Designing a nanobody against a Bacillales rRNA methyltransferase

The target, an rRNA methyltransferase or possibly one domain of it: MWIKGNGRLISITDESRVKFRTNISKSILDQLNKLAIENNTHVNYLIESGLVAVLSEGFISYNKELRPKDRVQYKTTYDKDLLENVKQFAKQHGLFINDVIEYSVKHINLENIKNSAYRNRVE

The starting binder, a 124-residue nanobody (VHH): EVQLVESGGRLVRTGGSLRLSCAASGFSLSDYAMGWFRQAPGKEREVVAAILRSGSITWHADFVKGRFTISRDNAKNTVYLQMNSLKPEDTAVYYCAANKTSKYWIQRENYDYWGQGTQVTVSS

A model of the two together, with the target as the first chain:
């Protein structure tokens, strides 16, 4: 997003990001928070890394009977295109989006994770 | 007329680095997910790396992880592939491609526009 014209409005909103609310296991969120601190990053970046890995595999082995019982509300931003791909993937597999998100945590790749400085970079 | 033009391919030694560029004309790359693909003689074209419209979500094939980095500059209507620690196995024609829907962006079948390719040769 760019500044235009004299006295122009600076957009601080990244229009390629969307807010999305869902319910995620509290235990998984605690694990993600710890991991985010350890890797100087944010939980949503970790989730996005795992989601890319799951979509790359093109299949998911999910047991609906093992859905967590400790799900709590979690709202954050995601890349708009990525989230649309996740929605489509979940639908194709008869799953909820939060099922895919929770499954993706074990697929997170830490080698190329965006860090806290990435979120604050100036373009 | 819609066109993708790759550049930067050349002969380099093992361990060397190379940066490929792909410039678009006739359309705005900001509307497309982009990918780099490669094809070695006698082999099928394979995805090397892909990037969604924002530039913040990327994917790299396992055989190039840690060595290659895809990026984009939507203001310059250009996508890049930084190639480090090159190996003879990386020798191929490299293609830039655009995916209008940004869906299934890791898979070749969903790419609508293709460049003509640039040759990368890695010598021992």
């Amino acid at each position: 997003m760019w500044i235009k014209g004299n006295g122009r409005l600076i957009s601080i909103t990244d229009e390629s990001r969307v807010k999305f609310r869902t319910n995620i296991s509290k235990s998984i969120l605690d694990q993600l928070n710890k991991l985010a601190i350890e890797n100087n990053t944010h939980v949503n970046y970790l989730i996005e890394s795992g989601l890319v890995a799951v979509l790359s595999e093109g299949f998911i082995s999910y047991n609906k009977e093992l859905r967590p019982k400790d799900r709590v509300q979690y709202k954050t931003t995601y890349d708009k295109d990525l989230l649309e791909n996740v929605k489509q993937f979940a639908k194709q597999h008869g799953l909820f989006i939060n099922d895919v998100i929770e499954y993706s945590v074990k697929h997170i790749n830490l080698e190329n994770i965006k860090n806290s400085a990435y979120r604050n970079r100036v373009e | 007329e819609v066109q993708l033009v790759e550049s930067g391919g050349r002969l380099v030694r093992t361990g060397g680095s190379l940066r490929l560029s792909c410039a678009a004309s006739g359309f705005s790359l900001s509307d497309y997910a982009m990918g780099w693909f490669r094809q070695a003689p006698g082999k099928e074209r394979e995805v090397v790396a892909a990037i969604l419209r924002s530039g913040s979500i990327t994917w790299h094939a396992d055989f190039v992880k840690g060595r290659f980095t895809i990026s984009r500059d939507n203001a310059k209507n250009t996508v890049y592939l930084q190639m480090n620690s090159l190996k003879p196995e990386d020798t191929a024609v490299y293609y830039c491609a655009a995916n209008k829907t940004s869906k299934y962006w890791i898979q070749r079948e969903n790419y609508d526009y293709w460049g003509q390719g640039t040759q990368v040769t890695v010598s021992s």

The site is largely helical, with hydrophobic target residues Val52, Leu55 and Leu82, acidic Glu48, Asp79 and Asp81, and polar Ser56 and Asn85. The binder meets it through CDR2 and CDR3. Residues are numbered sequentially along each chain, not by an antibody scheme, and each variant is made from and compared with the best design so far. All structures and outcomes here are computed predictions, and none comes from an experiment.

Problem: Does R53L+S56M weaken the predicted interaction with the target?

Solution: Yes, severely. In the starting CDR2, Arg53 forms a salt bridge with target Asp81, while binder Ser56 makes a backbone hydrogen bond to target Lys114 and rests against Tyr118. The variant has no reliable pose. Losing the charge pair is a plausible cause, but the two substitutions cannot be judged separately.

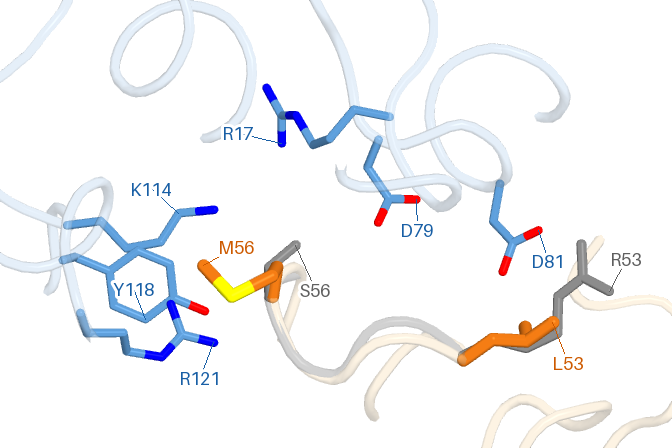
R53L+S56M laid onto the earlier pose, with old side chains gray, new ones orange, and target residues including Asp81, Lys114 and Tyr118 blue. These views use one predicted model apiece and draw its polar contacts as dashes; the discussion ignores those that don't recur across predictions.

Problem: Is the L52Y variant predicted to bind more strongly?

Solution: No, it is predicted to bind far more weakly. Leu52 in CDR2 sits against target Asp81 and Leu82, and with tyrosine the binder cannot be placed with confidence. The space may be too tight for an aromatic ring.

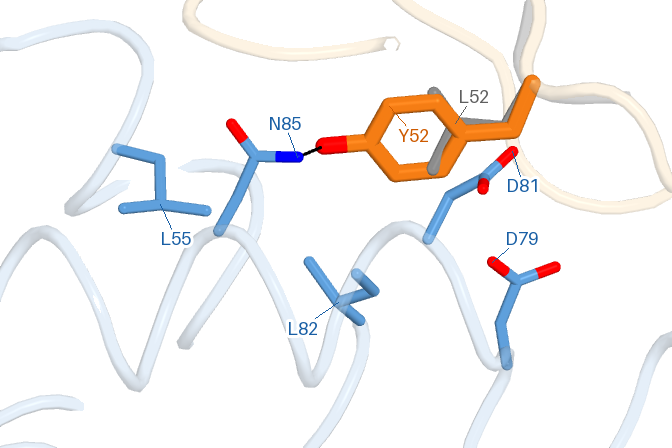
L52Y with target Leu55, Asp79, Asp81, Leu82 and Asn85.

Problem: If we swap in I57L, does the binder hold onto the target any differently?

Solution: Yes, its modelled hold is much poorer. Ile57 in CDR2 lies against target Glu48, Asp79 and Leu82, whereas the leucine variant finds no dependable pose. The two side chains match in size and differ in branching, which suggests that shape matters here.

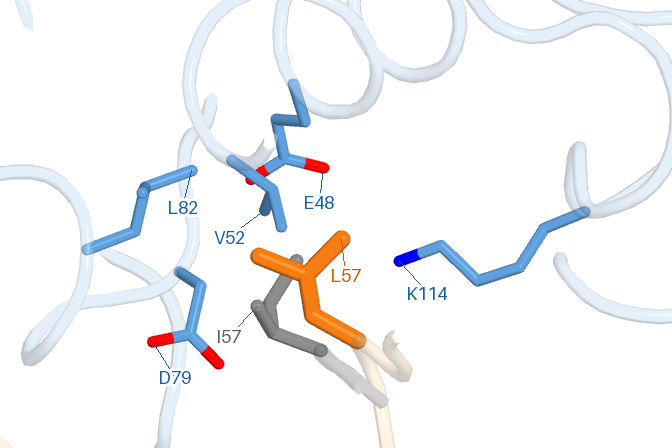
I57L among target residues including Glu48, Asp79 and Leu82.

Problem: Does Y104S lose or gain affinity relative to the best design so far?

Solution: It loses predicted affinity. Tyr104 in CDR3 makes a backbone hydrogen bond to target Asn85, leans on Gln88 and hydrogen-bonds to Gln92. Serine keeps only the backbone bond and may offer too little in place of the ring.

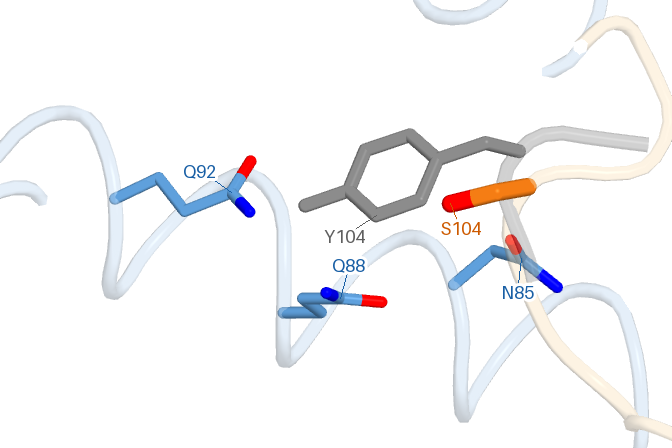
Y104S beside target Asn85, Gln88 and Gln92.

Problem: How does W59K+K103G affect the thermodynamic favourability of binding?

Solution: Computed favourability goes down. Trp59 in CDR2 covers target Val52 and Ser56 and hydrogen-bonds to that serine, while Lys103 in CDR3 only grazes target Asn85 and Gln88. No trustworthy pose emerges. Lysine may replace the broad indole surface poorly, although glycine could also loosen CDR3.

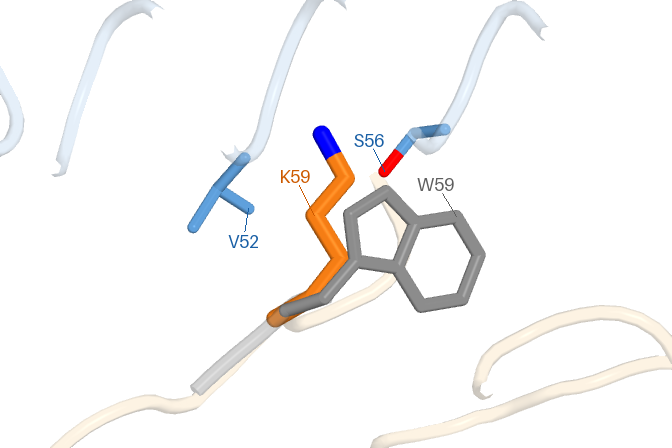
W59K with target Val52 and Ser56.

Problem: Does R53N+S56R weaken the interaction?

Solution: Yes, the predicted interaction is far weaker. The binder's placement becomes uncertain, leaving its former contacts with target Asp81, Lys114 and Tyr118 in doubt. Neutral asparagine cannot form the salt bridge, and an arginine at binder position 56 does not rescue the variant.

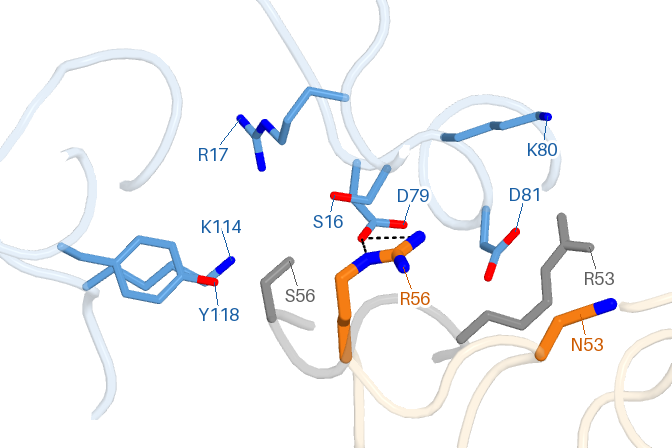
R53N+S56R among target residues including Asp81, Lys114 and Tyr118.

Problem: Is S102Q+Y104S expected to bind more strongly?

Solution: No, it is expected to bind more weakly. Ser102 in CDR3 touches target Asp81 and, like binder Tyr104, makes a backbone hydrogen bond to target Asn85. The variant lacks a convincing pose. Y104S is already unfavourable alone, so the part played by glutamine is unclear.

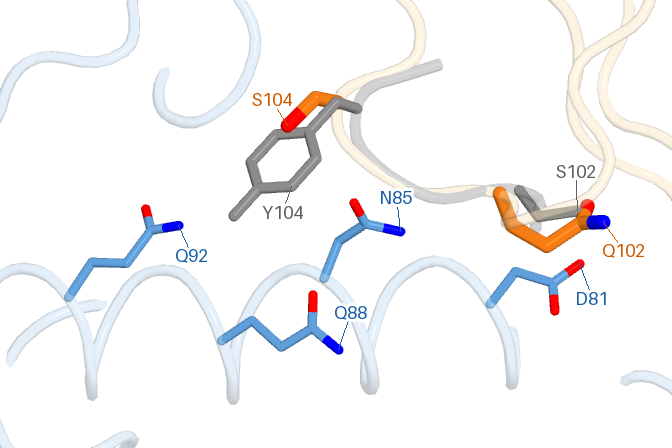
S102Q+Y104S with target Asp81, Asn85, Gln88 and Gln92.

Problem: With Y104N in place, does the binder hold on any differently?

Solution: Yes, it is predicted to hold on better, and Y104N is carried forward. Asparagine keeps the backbone hydrogen bond to target Asn85 and gives up tyrosine's contacts with Gln88 and Gln92, so those appear dispensable. Serine keeps the same bond yet fares worse, and the contacts do not explain the difference.

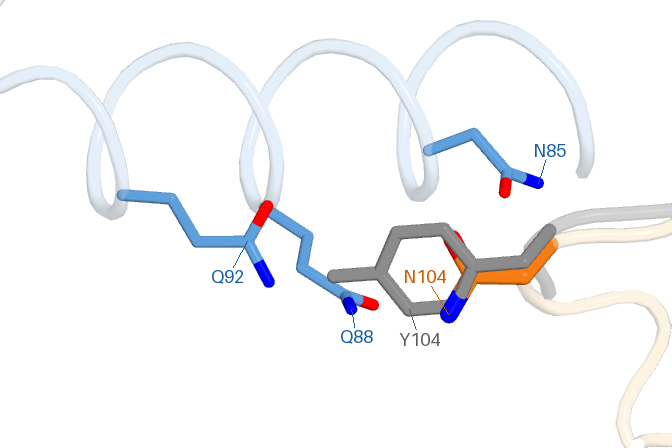
Y104N beside target Asn85, Gln88 and Gln92.

Problem: Does the R53Y variant lose or gain affinity?

Solution: It loses a great deal of predicted affinity. In the best design so far, binder Arg53 engages target Asp81 through a salt bridge, a backbone hydrogen bond and close packing. Tyrosine leaves the pose unresolved. This substitution isolates position 53 and suggests that a large, neutral side chain cannot replace a positive one opposite the carboxylate.

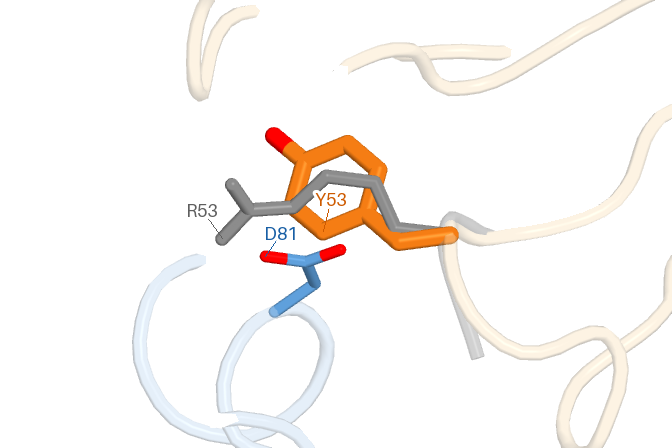
R53Y laid onto the earlier pose, with target Asp81.

Problem: How is the favourability of binding affected by D31S+K100E?

Solution: It goes up in the prediction, and both substitutions join Y104N in the best design so far. Neither position 31 in CDR1 nor position 100 in CDR3 touches the target consistently, before or after, so contacts do not account for the gain. An effect on loop shape or overall charge is possible, and neither substitution can be credited alone.

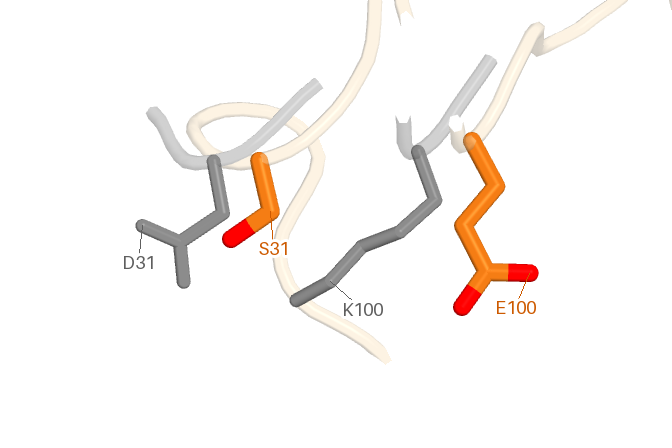
D31S+K100E, with no target residue near enough to be drawn.

Problem: Does I57S+N104A weaken the interaction between binder and target?

Solution: Yes, the modelled interaction weakens sharply. Beforehand, binder Ile57 fits against target Glu48, Asp79 and Leu82, and binder Asn104 has its backbone bond to target Asn85. Afterwards there is no reliable pose. Serine probably leaves the isoleucine's space unfilled, though alanine may add to the loss.

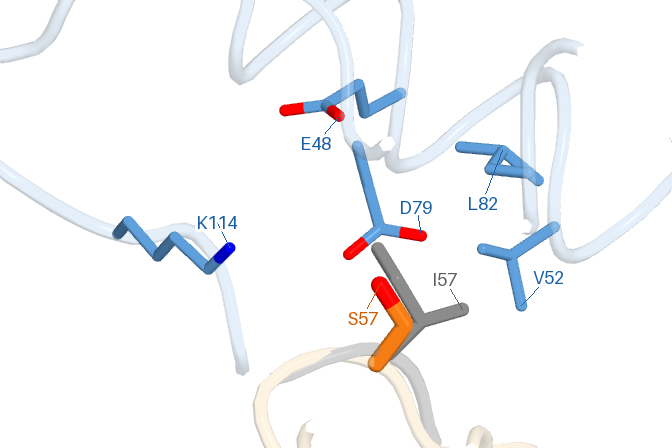
I57S among target residues including Glu48, Asp79 and Leu82.

Problem: Is S102H+N104S predicted to bind more strongly?

Solution: No, predicted binding is much weaker. Histidine at binder position 102 retains serine's backbone hydrogen bond to target Asn85, but position 104 loses its own and only brushes that residue. CDR3 may sit less well against the helix, through either substitution or both.

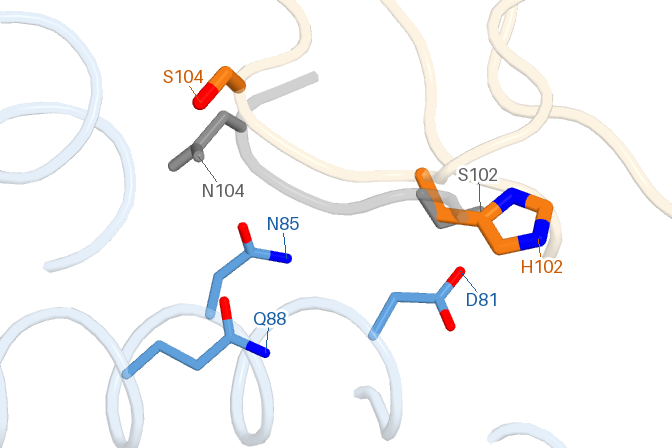
S102H+N104S with target Asp81, Asn85 and Gln88.

Problem: If we swap in N104L, does the binder's hold change?

Solution: Yes, its predicted hold loosens. The backbone hydrogen bond from binder position 104 to target Asn85 gives way to a glancing contact. Leucine is close to asparagine in size but is nonpolar, so the amide may help to position the loop.

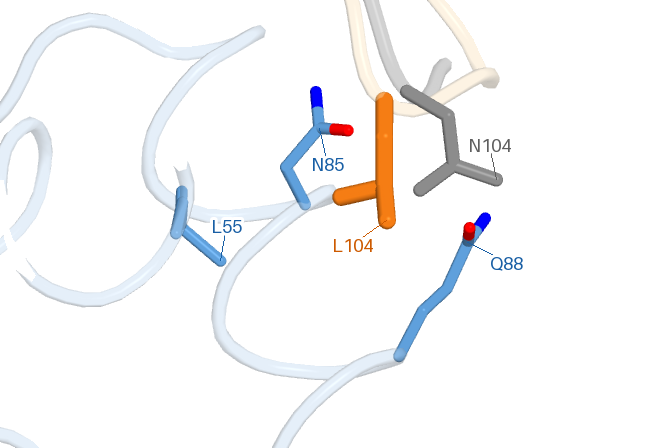
N104L beside target Leu55, Asn85 and Gln88.

Problem: Is affinity lost or gained with L52V?

Solution: Computed affinity falls steeply. Binder Leu52 contacts target Asp81 and Leu82, whereas the shorter valine contacts Asp79 and Asp81 and misses Leu82. Elsewhere, binder Trp105 loses target Val52, and binder Arg53 comes close to the like charge of target Lys80. A new hydrogen bond from binder Ser56 to target Asp79 apparently cannot offset the poorer hydrophobic fit and possible repulsion.

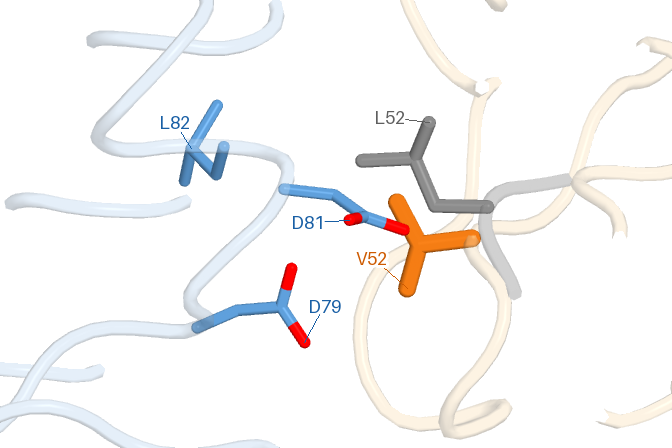
L52V with target Asp79, Asp81 and Leu82.

Problem: What does R53L+S54L do to the favourability of binding?

Solution: Predicted favourability drops a long way. In CDR2, Arg53 pairs with target Asp81, and its neighbour Ser54 hydrogen-bonds to target Asp79. The variant cannot be placed reliably. Leucine side chains offer these carboxylates neither charge nor hydrogen bonds, a likely reason for the loss.

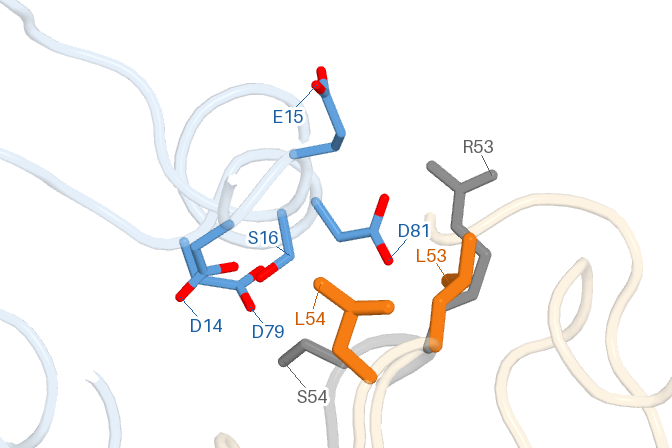
R53L+S54L laid onto the earlier pose, with target residues including Asp79 and Asp81.

Problem: Does R53N+S54K weaken the interaction?

Solution: Yes, it is predicted to weaken greatly. The bonds to target Asp79 and Asp81 give way to an uncertain pose, so moving the positive charge one place along CDR2 does not seem to preserve its role. Binder Ser54 changes only together with Arg53, leaving its own importance unsettled.

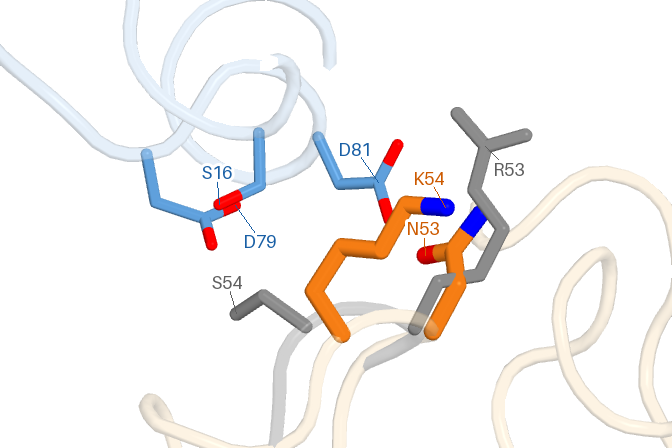
R53N+S54K laid onto the earlier pose, with target Ser16, Asp79 and Asp81.

Problem: Is L52I+S56R expected to bind more strongly?

Solution: No, weaker binding is expected. Isoleucine keeps leucine's contacts with target Asp81 and Leu82 and adds Asp79. Arginine at binder position 56 trades serine's contacts with target Lys114 and Tyr118 for a salt bridge to Asp14, while binder Arg53 loses its backbone hydrogen bond to target Asp81. The new contacts may not repay the disturbance to CDR2, which either substitution could cause.

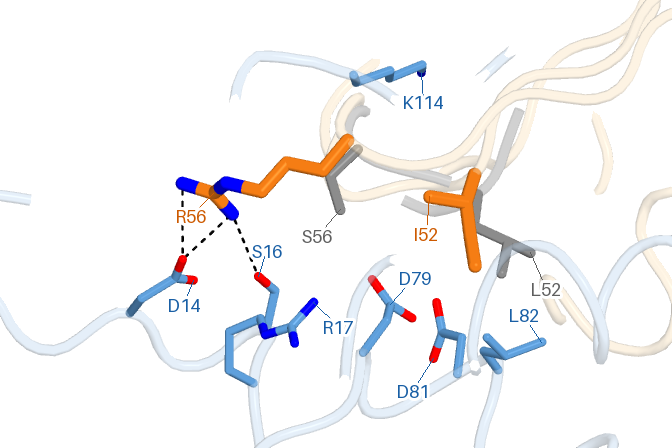
L52I+S56R among target residues including Asp14, Asp79, Asp81, Leu82 and Lys114.

Problem: If we swap in W105F, does the binder hold onto the target any differently?

Solution: Yes, its modelled hold improves, and W105F is kept. Trp105 in CDR3 touches target Val52, Leu55, Leu82 and Asn85, whereas phenylalanine rests on Leu55 and makes a backbone hydrogen bond to Asn85. Binder Asn104 releases target Asn85 and hydrogen-bonds to the backbone of target Leu55, and both Asn104 and binder Ile106 now press against that leucine. The smaller ring seems to let the loop settle around it.

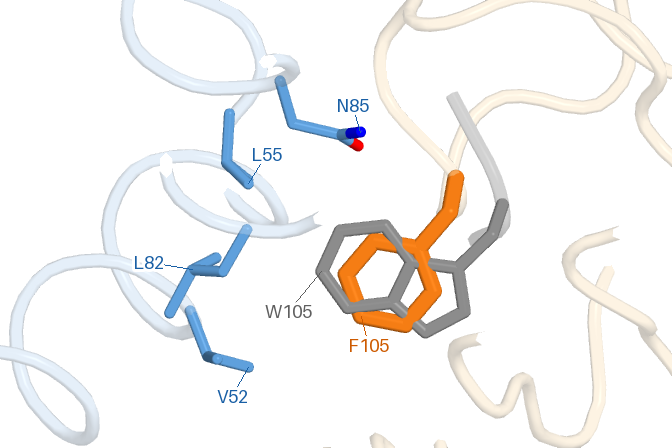
W105F with target Val52, Leu55, Leu82 and Asn85.

The best design overall carries D31S+K100E+Y104N+W105F. It is predicted to bind far better than the starting design, and its interface is modelled with confidence.

Its sequence: EVQLVESGGRLVRTGGSLRLSCAASGFSLSSYAMGWFRQAPGKEREVVAAILRSGSITWHADFVKGRFTISRDNAKNTVYLQMNSLKPEDTAVYYCAANETSKNFIQRENYDYWGQGTQVTVSS

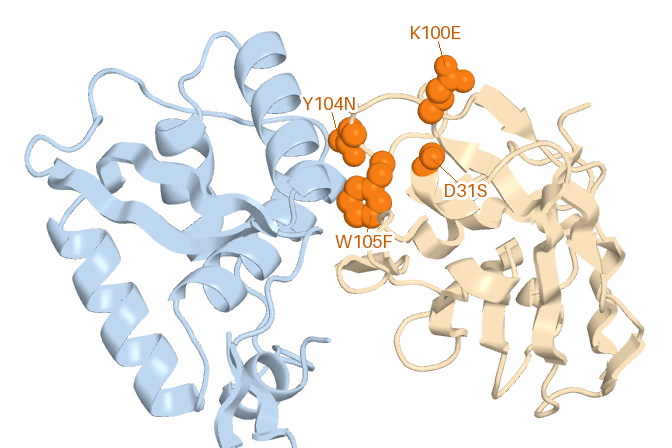
The whole final complex, with the target pale blue, the binder pale orange, and side chains that differ from the start as orange spheres.

Against this target, the predictions favour keeping the starting CDR2. Binder Arg53 supplies a positive charge for target Asp81, and binder Leu52 and Ile57 supply closely fitting aliphatic side chains around target Leu82. Single substitutions at all three positions are very costly, even conservative ones such as L52V and I57L. The models also favour a small hydrogen-bonding Ser54 opposite target Asp79, binder Ser56 beside target Lys114, and the broad ring of Trp59 over target Val52 and Ser56, although that evidence comes only from paired substitutions.

In CDR3, the predictions favour backbone hydrogen bonds from Ser102 and Phe105 to target Asn85, with the binder's polar Asn104, aromatic Phe105 and aliphatic Ile106 gathered on target Leu55. Away from the contacts, they favour binder Ser31 and Glu100 as a pair. They argue against removing the charge at binder position 53, changing size or branching at 52 and 57, and placing serine or leucine at 104.